Interviewer: An arginine sits just past the last helix of our target, the response regulatory domain-containing protein from unclassified Elusimicrobiota, and a nanobody lies against it. Here are the sequences, numbered sequentially rather than by an antibody scheme.

Target: MAEEIKIKVIAVDDDETILDIYETGLAADGYDIKTFFSPKKAKEYFSALKPGEAPHVILMDIMMPGIDGISLMHDIHSMDNTAHVPIIAVSGLSDAATLNDALLFGAMDYMVKPFEMETLEAKIKRAFELAQKRAPKPN

Starting nanobody: QVQLVESGGGLVQPGRSLRLSCAASGYPVELGNDAWYRQAPGKQRELVASITVLGLTAYADSVKGRFTISRDNGKNTVYLQMNSLKPEDTAVYYCNVGNGEYWGQGTQVTVSS

Predicted structure:
Amino acid sequence: MAEEIKIKVIAVDDDETILDIYETGLAADGYDIKTFFSPKKAKEYFSALKPGEAPHVILMDIMMPGIDGISLMHDIHSMDNTAHVPIIAVSGLSDAATLNDALLFGAMDYMVKPFEMETLEAKIKRAFELAQKRAPKPN
Amino acid sequence: QVQLVESGGGLVQPGRSLRLSCAASGYPVELGNDAWYRQAPGKQRELVASITVLGLTAYADSVKGRFTISRDNGKNTVYLQMNSLKPEDTAVYYCNVGNGEYWGQGTQVTVSS
Repeated sequence: MAEEIKIKVIAVDDDETILDIYETGLAADGYDIKTFFSPKKAKEYFSALKPGEAPHVILMDIMMPGIDGISLMHDIHSMDNTAHVPIIAVSGLSDAATLNDALLFGAMDYMVKPFEMETLEAKIKRAFELAQKRAPKPN
Repeated sequence: QVQLVESGGGLVQPGRSLRLSCAASGYPVELGNDAWYRQAPGKQRELVASITVLGLTAYADSVKGRFTISRDNGKNTVYLQMNSLKPEDTAVYYCNVGNGEYWGQGTQVTVSS
């Protein structure tokens, strides 16, 4: 009997409607989804993680008030336990400068709202698969 | 073990071009996000350009339109093409491979005015 791995997803977005879409849609399709309305609370959560507790993929709204989403991506990449976790940047508008900054600061991919769940899940699965391949340990 | 060797730096006049190379061994450059950083004397290291696993590129505002990051997966090498160089581009340039994990030794770029 083969056990399928539940992909662990953490989403940070200050839009409760989007978080509800993530929780309902991804849970129904077999993902382990946890959401944060506040980037500050998300940062506290990431800072407290122990080895082996990191999610597989992070969905990061980059249009939250101020530049908190981009700052949080920077912080996540600075933490040993989460530095390897792929981040998909999510934006409500196709602002080229903001998307450039997200990619520059380490987002693996991006998604523009509104989105179809099929497209989002494809990007999550791709990010997960690529992250699994790029986790070799130097000897 | 992972090793990164930067090359291609040097002394050039303003307006000229240089191409930096970062040859990697022990880690496939296509499996992680790769980047170039630079550090001028007395300043903190700053991110200059990045290329994602998917091949999406991004650039700091100060170099956008002048610099191009790329990679050749067959040669396991990351490149930075630097055009229209300015004195403020003077720095030690470092390649960074594997989502921040591996760093090269750095190569000096000096743009003399």

How do they meet?

Designer: That arginine is R134, touched by the binder's L31. CDR2 supplies most of the interface, covering the target's N100, L103, L104, M108 to Y110, R126 and L130. Every structure and binding effect here, however believable, is a prediction rather than a measurement.

Interviewer: What does T52N/Y102F do, in CDR2 and CDR3?

Designer: Predicted affinity is higher, so this mutant becomes the incumbent, the design to beat. The binder's T52 rests against target M108, whereas N52 hydrogen-bonds to the backbone of A107 and M108. Binder N33 and S50 lose their hydrogen bonds, and neither side chain at 102 holds a contact. The new amide is the likelier cause, but the substitutions arrive together.

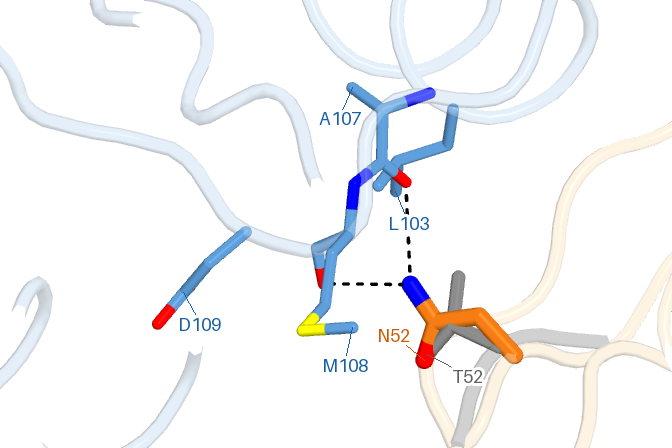
T52N beside target L103, A107, M108 and D109, with the old side chain gray, the new one orange and target residues blue. Here and below, any dashes link polar atoms that lie close in one sampled model; the text goes by what most predictions agree on, which may be fewer bonds.

Interviewer: And V53H/Y59T, both in CDR2?

Designer: Far lower predicted affinity, and no reliable pose. In the incumbent, V53 leans on target M108 and Y59 bonds through its backbone to target N100. I can't tell which substitution does the damage.

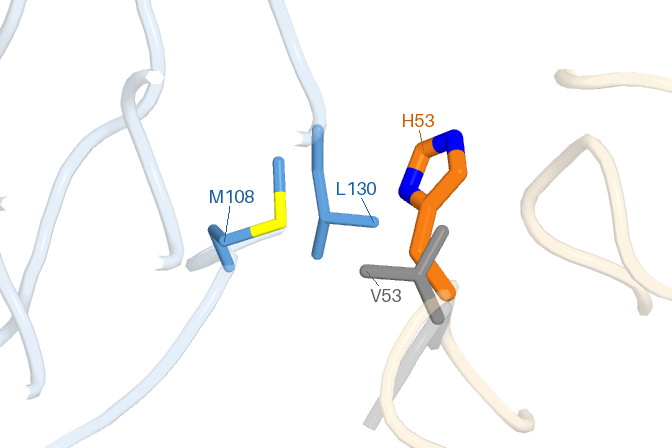
V53H with target M108 and L130.

Interviewer: What about V53D alone?

Designer: It gives higher predicted affinity and is carried forward. Valine's contact with target M108 gives way to an aspartate that touches L130 and forms a salt bridge with R134. Binder L31 also reaches target K133, while N52 loses its bond to A107. Pairing an acid with the arginine plausibly accounts for the gain.

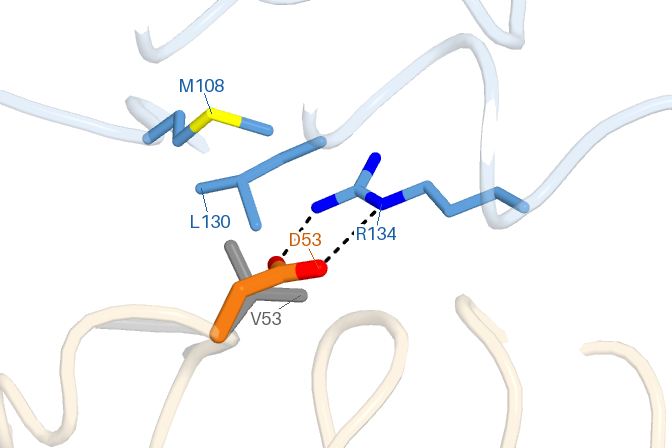
V53D with target M108, L130 and R134.

Interviewer: How does N52W/L54Y/Y59T fare in CDR2?

Designer: Predicted affinity is much lower, with no dependable placement. The mutant removes the amide that bonds to target M108 and the leucine lying among M108, D109, R126 and L130. Large rings may crowd that space, though Y59T could also be responsible.

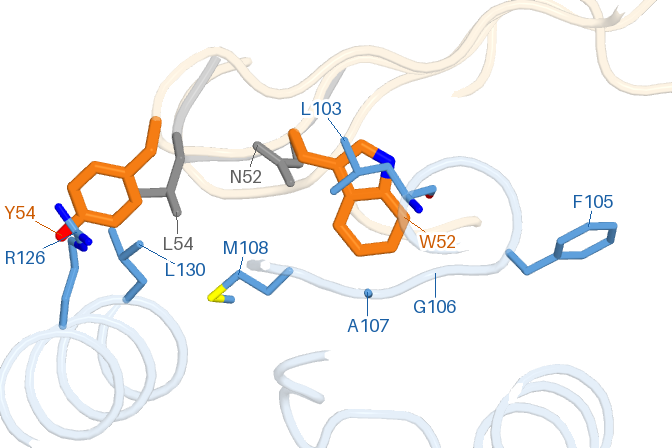
N52W and L54Y laid onto the earlier design's pose, near target A107, M108, R126 and L130.

Interviewer: And N33G/D53L/Y59F, across CDR1 and CDR2?

Designer: Predicted affinity ends up far lower, and the pose is uncertain. Binder N33 only grazes target R134, but leucine at 53 cannot keep the salt bridge, and glycine may loosen CDR1. Phenylalanine retains the backbone that bonds to target N100. No single cause is isolated.

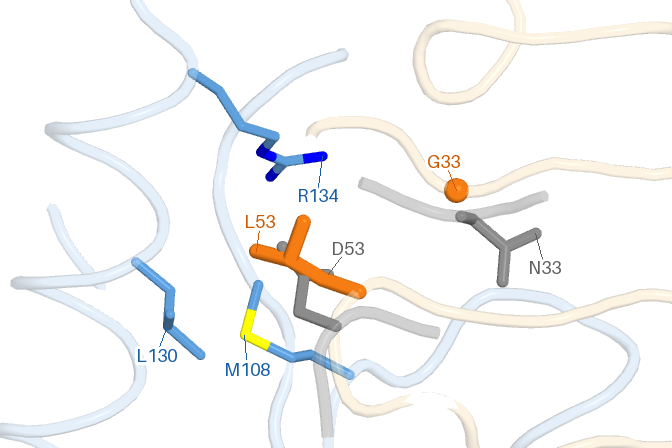
D53L and N33G with target M108, L130 and R134.

Interviewer: L54I swaps one isomer for another. What happens?

Designer: Predicted affinity is lower. Isoleucine keeps target D109 and R126 but loses the hydrophobic M108 and L130. Binder D53 also leaves L130, although N52 regains its bond to A107. Branching nearer the backbone seems to fit this patch less well, so leucine stays.

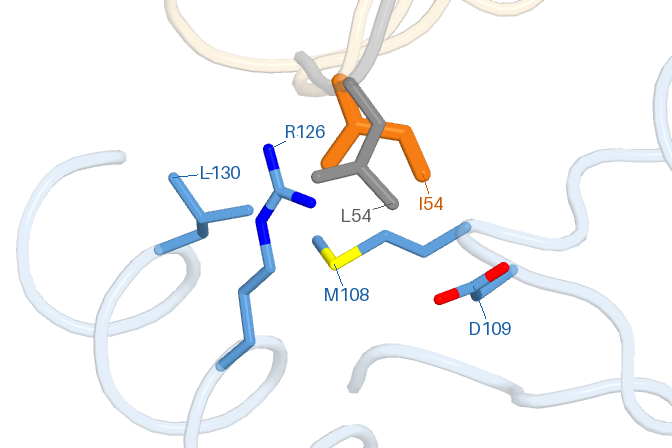
L54I with target M108, D109, R126 and L130.

Interviewer: What comes of D53E/L56R/A58M, all in CDR2?

Designer: Much lower predicted affinity, without a trustworthy pose. Glutamate lengthens the acid facing target R134, arginine puts a charge where leucine meets target L103, and methionine adds bulk where alanine meets N100, L103 and L104. Any of these could upset the fit.

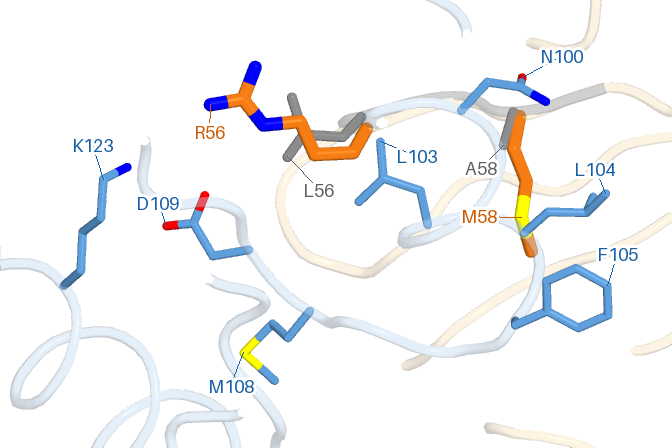
A58M and L56R laid onto the earlier design's pose, near target N100, L103, L104 and M108.

Interviewer: And A58T by itself?

Designer: Predicted affinity is far lower, and no convincing complex emerges. Alanine's methyl nestles against target N100, L103 and L104. I infer there is little room for anything larger, which would also fit the methionine mutant.

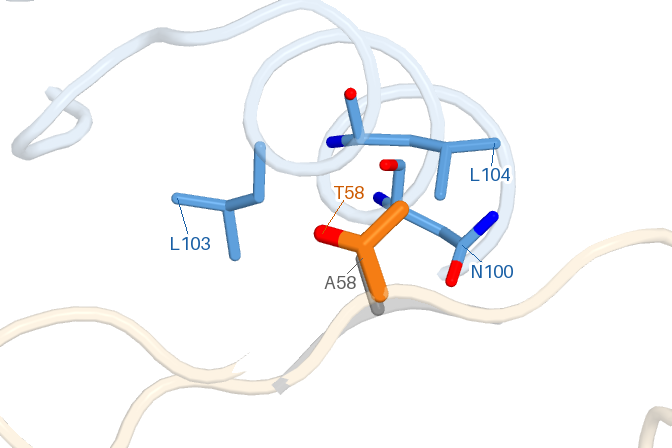
A58T laid onto the earlier design's pose, with target N100, L103 and L104.

Interviewer: What does E101P do in CDR3?

Designer: Predicted affinity is essentially unchanged, so the incumbent stands. Neither glutamate nor proline holds a contact with the target. Binder N52 picks up target A107 and D53 picks up M108, to no evident benefit.

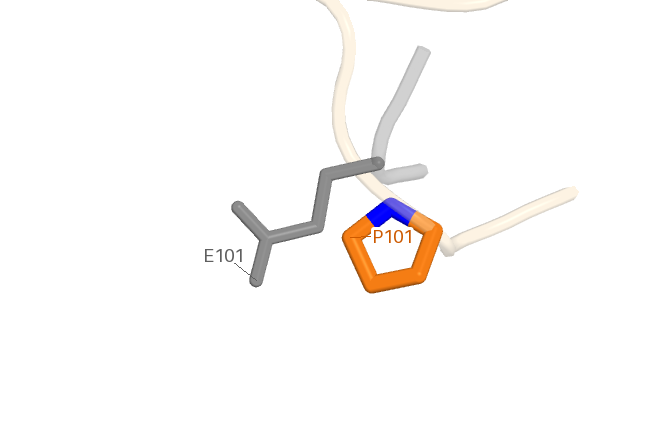
E101P, with the old binder laid onto the new pose and no target residue close enough to draw.

Interviewer: How about N33W in CDR1?

Designer: This mutant has higher predicted affinity and takes over. Where asparagine only skims target R134, tryptophan lies against G106 and hydrogen-bonds to the backbone of L103. Binder N52 also recovers its bond to A107. Glycine leaves the target's backbone exposed, which probably suits a flat ring carrying a hydrogen-bond donor.

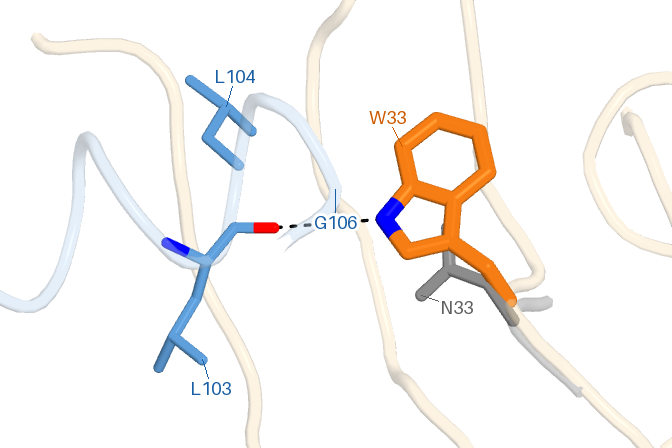
N33W with target L103, L104 and G106.

Interviewer: And L54Y/N99R, in CDR2 and CDR3?

Designer: Predicted affinity is far lower. Tyrosine keeps leucine's contacts with target D109, R126 and L130 and adds M108. But where binder N99 touches target R134, R99 brings positive charge close to positive charge, and W33 loses its bond to L103. Repulsion is my leading suspect, though tyrosine isn't cleared.

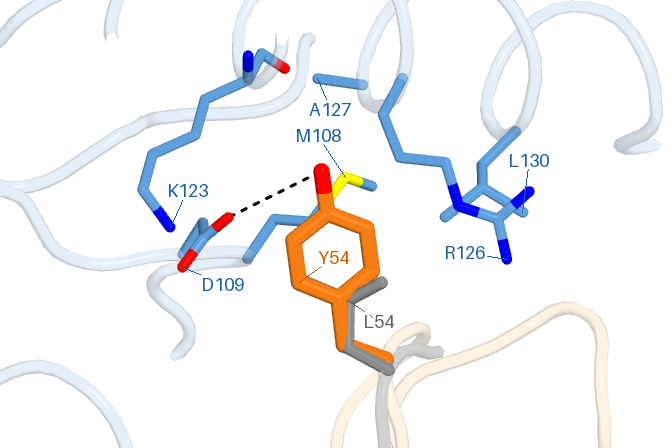
L54Y near target M108, D109, R126 and L130.

Interviewer: What about L31D/N99F/G100L, in CDR1 and CDR3?

Designer: Higher predicted affinity makes this the new incumbent. Binder D31 touches target K133, as leucine does. F99 trades R134 for the target's H77 and G106, and L100 reaches target K137 and P138, where glycine has no lasting contact. Binder Y27 gains target A135, S50 bonds to the L104 backbone, and W33 shifts its bond from L103 to L104. The broader coverage probably helps, but no one substitution can take the credit.

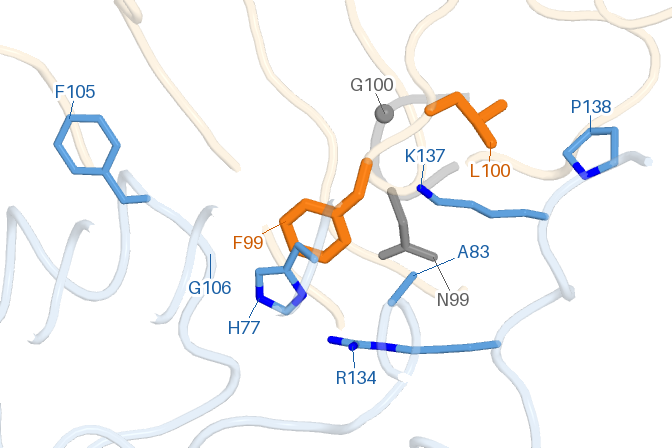
N99F and G100L near target H77, G106, R134, K137 and P138.

Interviewer: And F102R, also in CDR3?

Designer: Predicted affinity is higher, and the arginine is kept. Phenylalanine rests on target P138, while arginine merely brushes P138 and N139. The contacts don't explain this gain.

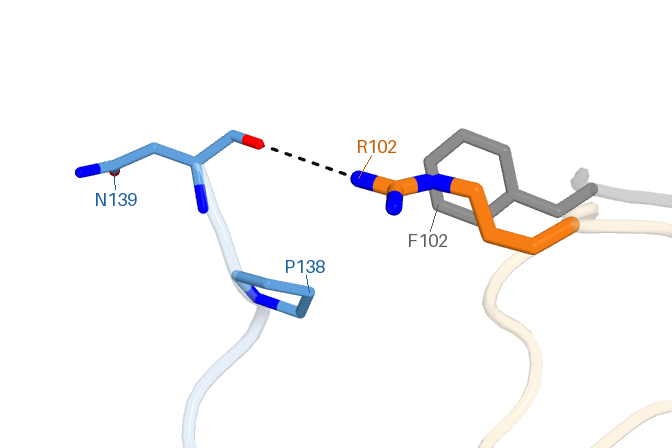
F102R with target P138 and N139.

Interviewer: What happens with D53A in CDR2?

Designer: The mutant shows lower predicted affinity. Alanine gives up the salt bridge with target R134 and scarcely reaches M108. Binder L54 gains M108, but Y27 loses target A135 and D31 loses K133. This suggests the bridge also helps hold the target's tail against CDR1, and aspartate remains.

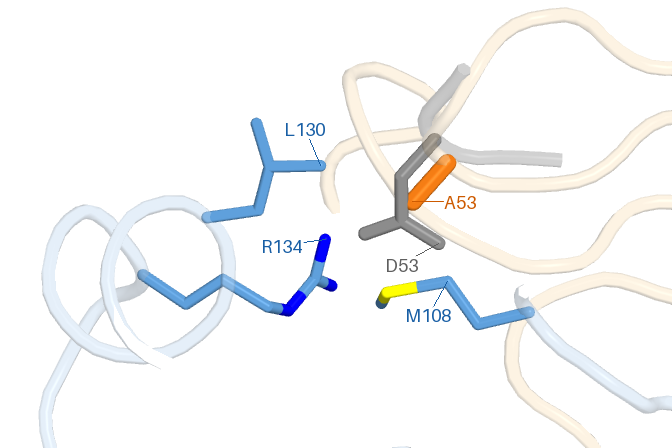
D53A with target M108, L130 and R134.

Interviewer: And the reversion N52T?

Designer: Predicted affinity comes out lower. Threonine keeps the contact and backbone bond with target M108 but lacks asparagine's bond to A107. Binder D31 moves from target K133 to R134 and A135, and W33 adds a bond to L103, evidently without compensating. With this position isolated, the amide appears better suited to that stretch of backbone.

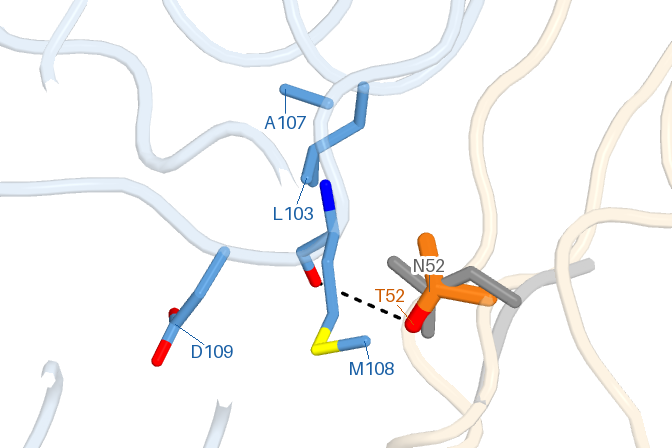
N52T with target L103, A107, M108 and D109.

Interviewer: Which design is best overall?

Designer: The one carrying L31D/N33W/T52N/V53D/N99F/G100L/Y102R. Its predicted affinity is far higher than the starting nanobody's, and its interface is modelled with confidence.

Final nanobody: QVQLVESGGGLVQPGRSLRLSCAASGYPVEDGWDAWYRQAPGKQRELVASINDLGLTAYADSVKGRFTISRDNGKNTVYLQMNSLKPEDTAVYYCNVGFLERWGQGTQVTVSS

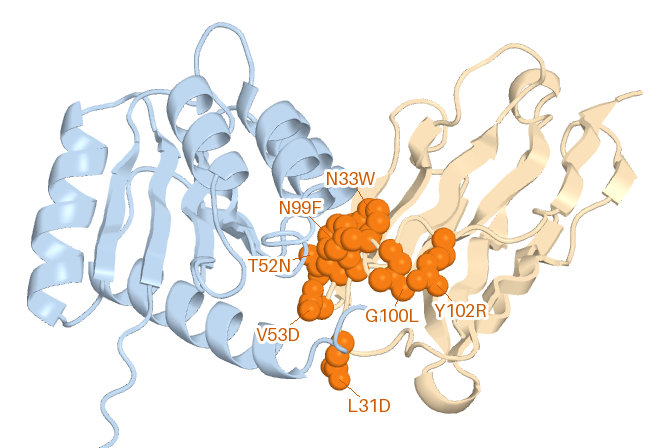
The whole final complex, with the target pale blue, the binder pale orange and side chains that differ from the start as orange spheres.

Interviewer: So what does this target want from a binder?

Designer: The predictions favor a close-fitting CDR2: asparagine at 52 for the target's A107 and M108 backbone, aspartate at 53 for R134, leucine at 54 against R126 and L130, and a small alanine at 58. Binder L47, S50 and L56 cover the target's L103 and L104, and Y59 bonds to N100, though none of these is varied alone.

Around that core, they favor tryptophan at 33 over target G106 and, as a group with D31, hydrophobic side chains at 99 and 100 reaching target H77 and P138. Arginine is preferred to phenylalanine at 102 for unclear reasons, and 101 tolerates proline. They argue against enlarging 58, putting isoleucine at 54, removing the acid at 53 and, less certainly, placing positive charge beside the target's R134.